# Side-chain changes in a minibinder against a bacterial antibiotic biosynthesis monooxygenase

The starting design is a 63-residue helical minibinder that rests its first and third helices on a bacterial antibiotic biosynthesis monooxygenase.

Target sequence: MTGKLNAQTGKRGELVEILLRASRVVAQLHGCRAYIVNEDAVDETCVWIFEIWDDKESHDASLKDERVKSLIAEAMPLISGAPGGAELRVVGGHGIN

Starting binder sequence: SPPSIAAIIEMIDKVIEAKRMRREAERSGSAAGLRRAERRMAEVKRETREKGIAKLHDVLKAV

In silico complex, binder last:
């Protein structure tokens, strides 16, 4: 799964820090294989998140975690516009074990 | 004014619950269940709009 968020002008650093805290929380949760936070090299407001979960249920369960919910709530005011993303099926690759 | 953190947290649970209802109805093949889930999702979407957090549905897909 991949997500795309745009931060409010000047807020990408704050958004990234919240997302990095979220990455450490989900690393301890069942079913999270990867949670990678990336700054877009061209669009200074854009952040990309690449996630690998065992299944949809594990990802949904992570959203019920009280720490995860709190971090999402902190991030919401920093986000501009409509988030994007895609649900993807992992076919293979290097670094995915 | 921006929505409170508590309001956003409460709405996260409602969105997740509505999505769960839909998945269960789809899995069971229940037309009545699907209609209930769709009505619930519409209610939740209206509430997020009224609270100024309409983008929450898309944010939950992105994270």
């Amino acid at each position: 799964m991949t997500g795309k968020l745009n931060a409010q002008t000047g807020k990408r650093g704050e958004l990234v820090e919240i997302l990095l805290r979220a990455s450490r929380v989900v690393a301890q949760l069942h079913g999270c294989r990867a949670y990678i936070v990336n700054e877009d090299a061209v669009d200074e407001t854009c952040v990309w998140i690449f996630e690998i979960w065992d299944d949809k249920e594990s990802h949904d369960a992570s959203l019920k975690d009280e720490r995860v919910k709190s971090l999402i709530a902190e991030a919401m005011p920093l986000i501009s516009g409509a988030p994007g993303g895609a649900e993807l099926r992992v076919v293979g690759g290097h670094g995915i074990n | 004014s921006p929505p409170s953190i508590a309001a956003i947290i409460e709405m996260i649970d409602k969105v997740i619950e509505a999505k769960r209802m839909r998945r269960e109805a789809e899995r069971s093949g229940s037309a009545a269940g699907l209609r209930r889930a769709e009505r619930r999702m519409a209610e939740v979407k209206r509430e997020t709009r009224e609270k100024g957090i309409a983008k929450l549905h898309d944010v939950l897909k992105a994270v």

Binder helix 1 runs along a helical stretch of the target from D60 to M76, with salt bridges to target D60 and K69. Helix 3 covers target L63, I72, M76, I79 and P83, and the binder's last residue reaches target H59. All structures and binding outcomes here are predicted, not measured. Changes always name binder residues, and each round is built on and compared with the reference, the best design so far.

Round 1. I16N replaces a helix 1 isoleucine that lies against target L63 and K64. In this model, the change appears to leave the binder much worse at binding. No reliable pose emerges, so lost nonpolar contact is only a tentative explanation, and one limited to this sequence.

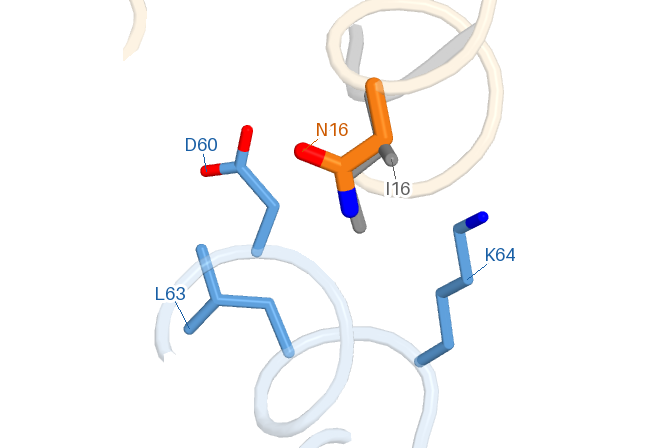
I16N overlaid on the reference pose, with the old side chain gray, the new one orange, and target D60, L63 and K64 blue. These views use one predicted model apiece and draw its polar contacts as dashes; the description keeps to bonds found in a majority of the models.

Round 2. I16F puts an aromatic ring at the same site beside target L63 and K64. The variant is predicted to bind far more loosely than the reference. Its placement is uncertain, and the ring may be too bulky for this spot.

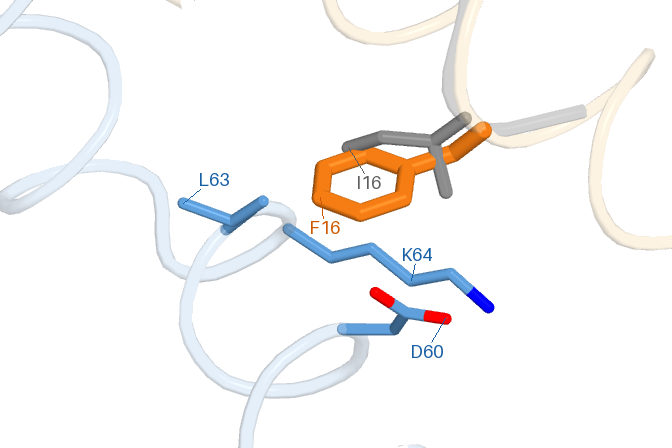
I16F overlaid on the reference pose, with target D60, L63 and K64.

Round 3. K55Y changes a helix 3 lysine that rests on target M76 and I79 and hydrogen-bonds to their backbone. There is reason to expect much weaker binding. The model settles on no dependable arrangement, perhaps because a broad, rigid ring fits poorly where the slender lysine lies.

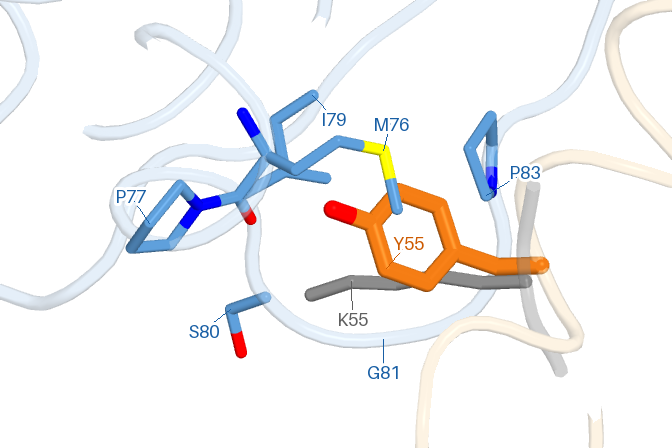
K55Y overlaid on the reference pose, with target M76, I79 and P83.

Round 4. R23Y/V59I/A62L/V63Y alters helix 1 and the C-terminal end. In the reference, R23 pairs with target D60, V59 touches target M76, I79 and P83, and A62 meets target G3. Binder V63 contacts target I72 and hydrogen-bonds through its backbone to target H59. As modelled, the set appears to make a worse binder. Without a trustworthy pose, no single change can be blamed.

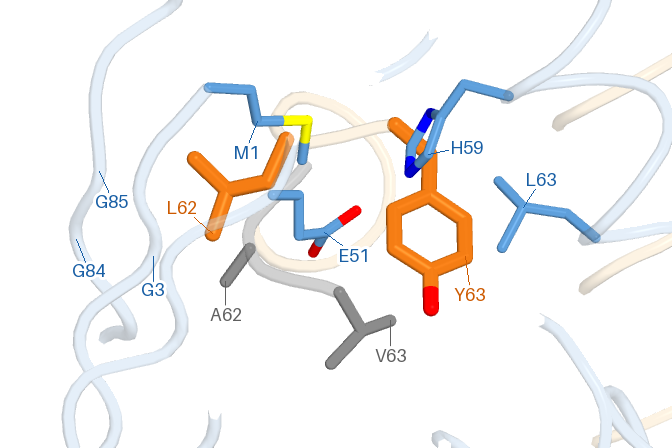
V63Y and A62L overlaid on the reference pose, with target G3, H59 and L63.

Round 5. K55R keeps the positive charge of the lysine that contacts target M76 and I79. Predicted binding is looser than that of the reference. No contacts can be assigned with confidence, but charge alone seems insufficient here, and the wider guanidinium group may be hard to accommodate.

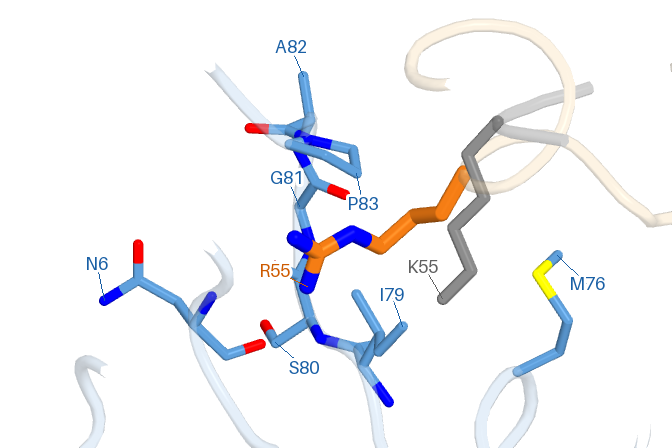
K55R overlaid on the reference pose, with target M76, I79 and S80.

Round 6. I8E/I12V/K61L/A62M changes both contacting helices. Binder I8 lies on target A73 and M76, and I12 on target K69 and I72, while K61 grazes target M1 and A62 meets target G3. The set is expected to weaken binding greatly. The pose is unresolved. A carboxylate in the nonpolar surroundings of position 8 is a plausible cause, though it is not tested alone.

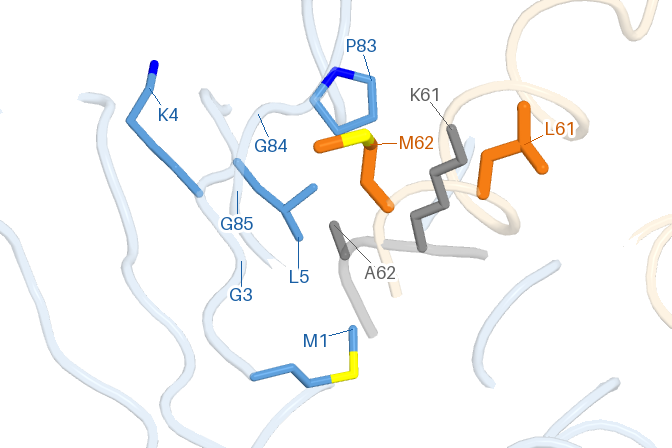
A62M and K61L, with target M1, G3, L5 and P83.

Round 7. I12E places an acid where helix 1 meets target K69 and I72. In the model, this appears to leave the binder far less able to bind. No convincing complex forms. Partly burying a charge beside target I72 probably costs more than pairing with target K69 could repay.

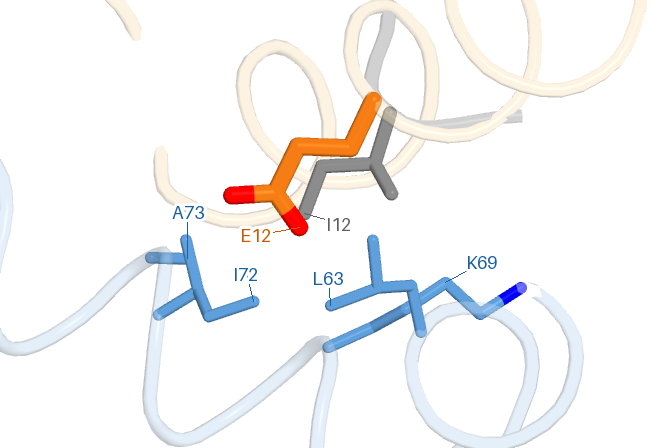
I12E overlaid on the reference pose, with target L63, K69, I72 and A73.

Round 8. I5K replaces an isoleucine near the start of helix 1 that touches target A73. The variant is predicted to bind far more tightly and becomes the reference. K5 keeps that contact and adds packing and a hydrogen bond with target S70, while binder K19 gains a salt bridge to target D60. Lysine may suit this edge because its carbon chain can pack while its tip meets polar groups or water.

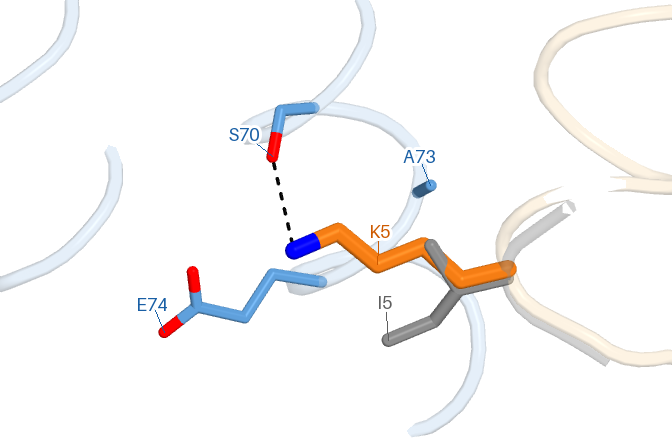
I5K, with target S70, A73 and E74.

Round 9. V63H changes the terminal valine, which touches target I72 and bonds through its backbone to target H59. There is reason to expect weaker binding. H63 contacts target H59, L63 and I72 and hydrogen-bonds to target S62, but its backbone bond moves to target Y35. Binder R23 also comes near the like charge of target K64. The added contacts may not compensate for a repositioned terminus.

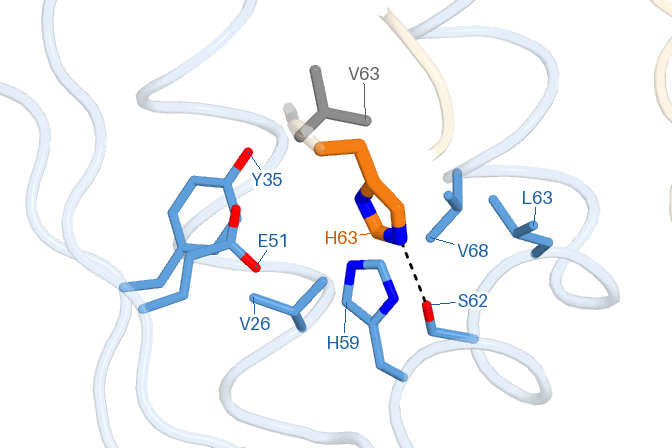
V63H, with target Y35, H59, S62 and L63.

Round 10. I9D/I16Q/R27N/A62Y replaces I9, which lies on target K69, and I16, which lies on target L63 and K64. Binder R27 has no lasting contact, and A62 only skims the target's strands and P83. In this model, the combination appears to bind much worse. It cannot be placed reliably, so lost packing at position 9 and crowding at 62 remain conjectures.

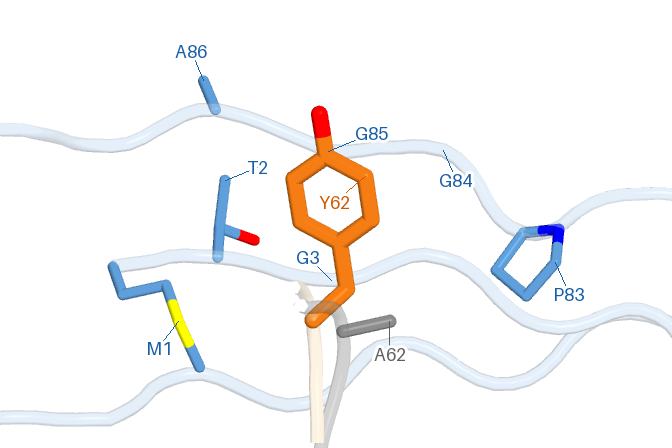
A62Y, with target M1, G3, P83 and G84.

Round 11. I16N again replaces the isoleucine beside target L63 and K64, now in a binder carrying K5. Predicted binding is tighter, and the variant becomes the reference. N16 retains both contacts and adds a hydrogen bond to the backbone of target L63. The contrast with round 1 suggests that the small amide helps only once K5 has settled helix 1 in place.

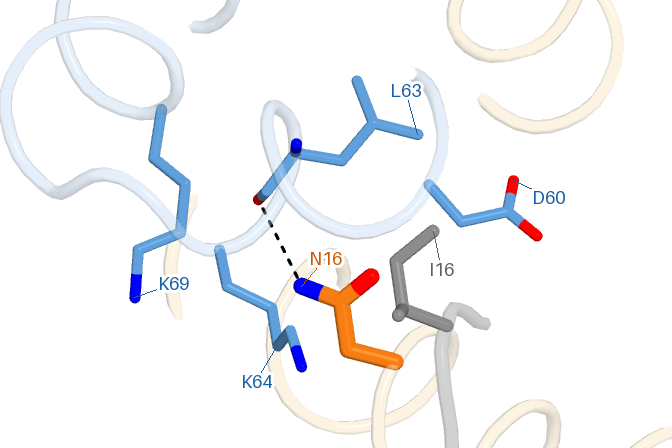
I16N, with target D60, L63, K64 and K69.

Round 12. R22M/R23E/D58P/A62I alters helices 1 and 3. Binder R22 has no stable partner, and R23 now touches target E57 near target K64. D58 rests on target P83, and A62 brushes the target's strands. Much weaker binding is expected. E23 faces the like charge of target D60, P58 still meets target P83, I62 reaches target L5, and M22 stays free. Binder N16 loses target K64, and binder I53 loses target M76. Charge repulsion and a proline within a helix could both contribute.

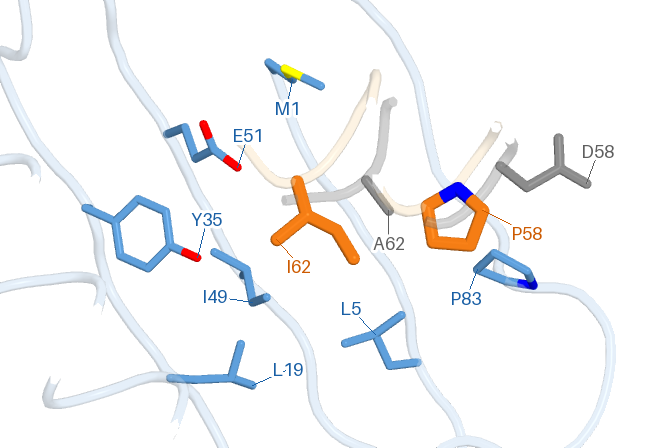
A62I and D58P, with target L5, I49, E51 and P83.

Round 13. D58L changes only the helix 3 aspartate against target P83. As modelled, it appears to leave a far poorer binder. Leucine touches the same proline, so the contacts do not explain the loss. A small polar group may be better suited to this position.

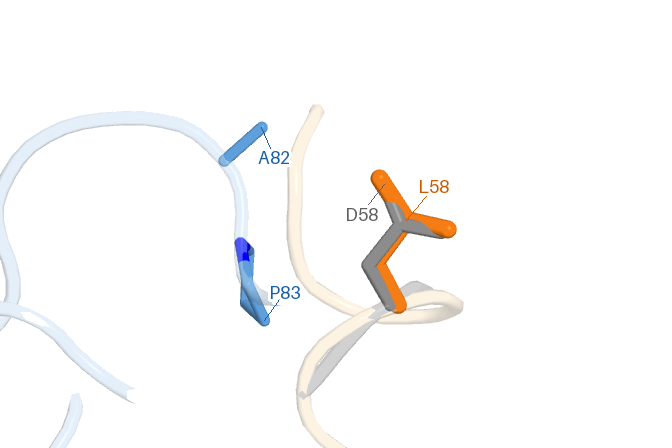
D58L, with target A82 and P83.

Round 14. L56F enlarges a helix 3 residue that sits on target M76. The prediction is for much looser binding than the reference. F56 still touches that methionine, but binder K55 loses its bond to the target M76 backbone while gaining packing on target I79, and binder L60 loses target L63. The ring probably shifts helix 3.

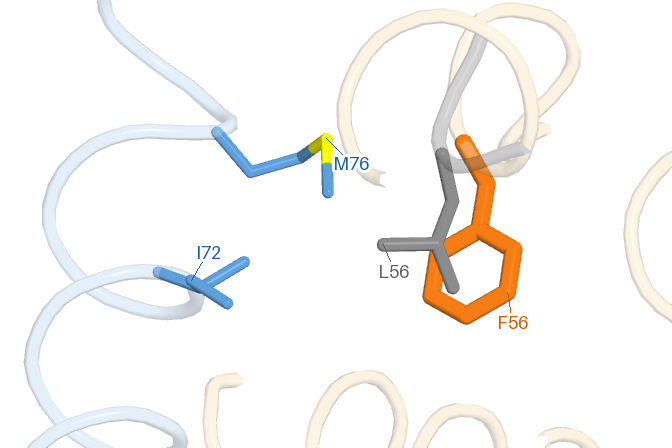
L56F, with target I72 and M76.

Round 15. A7E/R20D/S28A/T48L changes three helix 1 residues and one in helix 2, none in steady contact with the target. There is reason to expect stronger binding, and all four changes enter the reference. Only D20 gains a partner, forming a salt bridge with target K64, although binder K19 now lies near the like charge of target K56. The bridge is a plausible contributor, but its effect cannot be separated from those of the other changes.

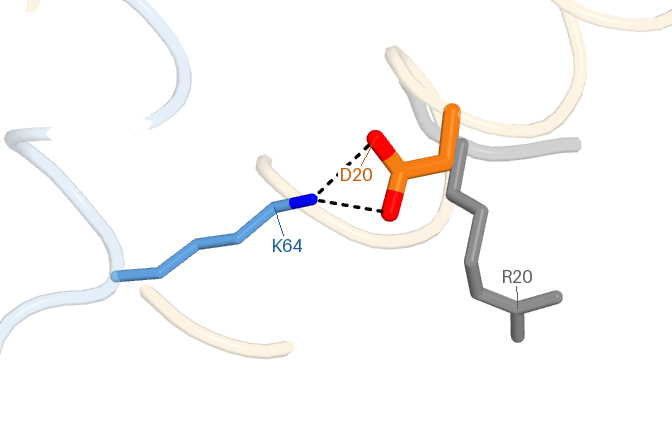
R20D, with target K64.

Round 16. K55I puts a branched nonpolar residue in place of the lysine that packs and hydrogen-bonds at target M76 and I79. In this model, binding appears no better or worse, and the reference keeps K55. Isoleucine retains the packing without the hydrogen bonds, suggesting that fit matters more here than charge.

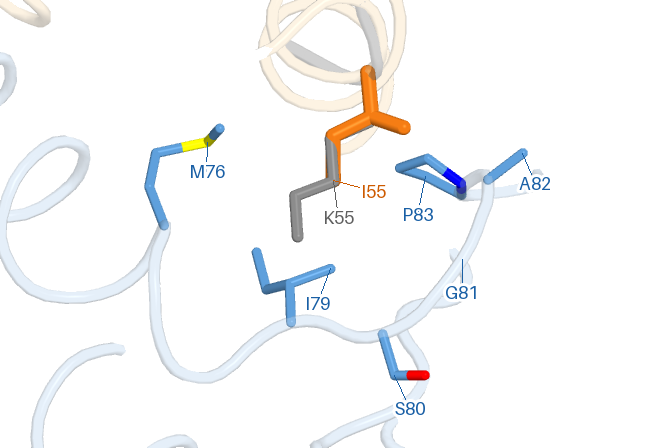
K55I, with target M76, I79 and P83.

Round 17. D13E/K55Y/V59L/A62T changes the aspartate paired with target K69, along with three helix 3 residues. K55 and V59 both touch target M76 and I79, V59 also meets target P83, and A62 lightly contacts the target's strands. Binding is predicted to be looser. E13 keeps the salt bridge but approaches the like charge of target E66. Y55 lies on target M76 and P83 without the backbone bonds, L59 adds target L5, and T62 meets target G3. Binder N16 loses target K64. Repulsion or added bulk could be responsible.

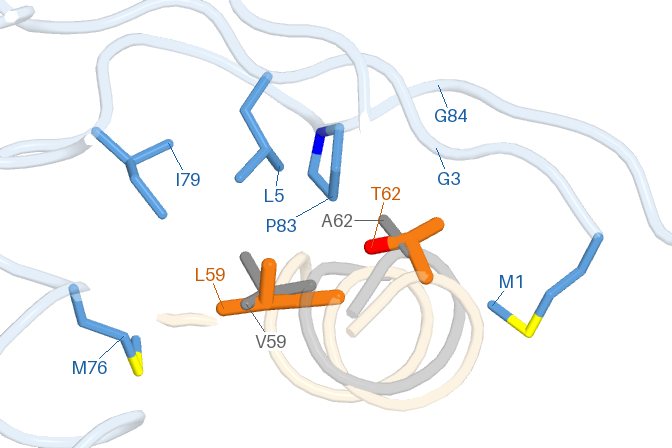
V59L and A62T, with target G3, L5, M76, I79 and P83.

Round 18. I53W replaces an isoleucine that touches target M76 from the loop before helix 3. The change is expected to weaken binding. Tryptophan makes no persistent target contact, which suggests that the large ring cannot take over the isoleucine's place against the methionine.

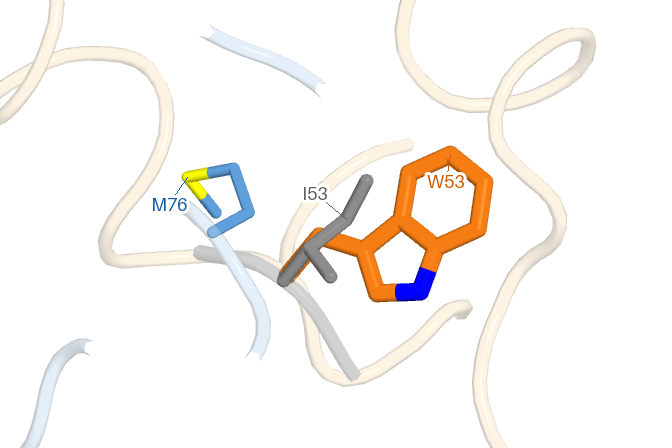
I53W, with target M76.

Round 19. R23L removes a helix 1 arginine that pairs with target D60 but also lies near target K64. As modelled, it appears to leave binding about the same, and R23 is retained. Leucine has no steady partner on the target. Losing an attraction and a repulsion together may roughly cancel.

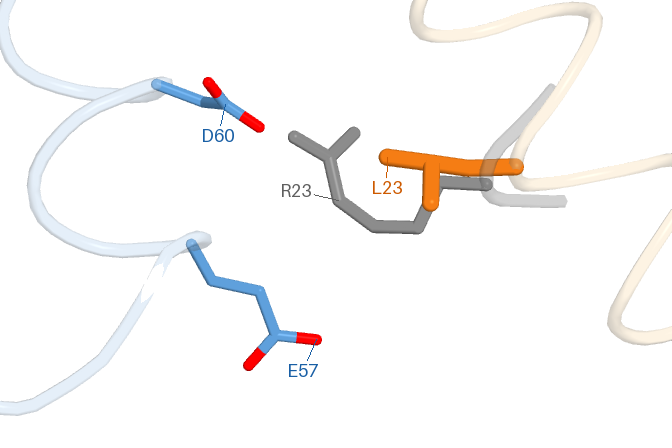
R23L, with target E57 and D60.

The best design overall is the round 15 reference, which carries I5K/A7E/I16N/R20D/S28A/T48L. It is predicted to bind far better than the start, with a confidently modelled interface.

Final binder sequence: SPPSKAEIIEMIDKVNEAKDMRREAERAGSAAGLRRAERRMAEVKRELREKGIAKLHDVLKAV

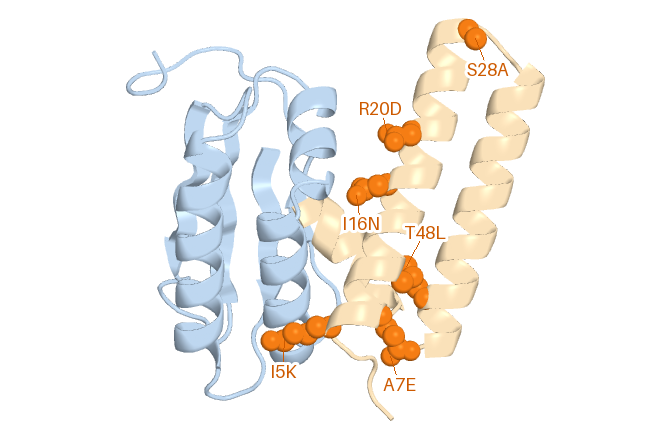
The final complex, with the target pale blue, the binder pale orange, and side chains that differ from the start as orange spheres.

The predictions favor an aliphatic core over target L63, I72, A73, M76, I79 and P83, supplied by binder I8, I9, I12, I53, L56, V59, L60 and V63. Position 55 accepts lysine or isoleucine against target M76 and I79. Aspartate is preferred to leucine at 58, for reasons the contacts do not show. Alanine remains at 62, although larger residues there are tested only in combinations.

Along helix 1, the predictions favor polar side chains around that core. Lysine at 5 gives the largest predicted gain, though its hydrogen bond to target S70 is absent from the final model. Asparagine at 16 bonds to the target L63 backbone and is favored only with K5 present. Binder D13 and D20 pair with target K69 and K64, respectively. Binder K19 and R23 pair with target D60, although R23 appears dispensable.

The predictions disfavor the aromatic residues tried at binder positions 16, 53, 55 and 56, arginine at 55, histidine at 63 and an acid at 12. On this target, they reward side chains that fit the existing packing, and added bulk or extra contacts alone do not ensure a better predicted binder.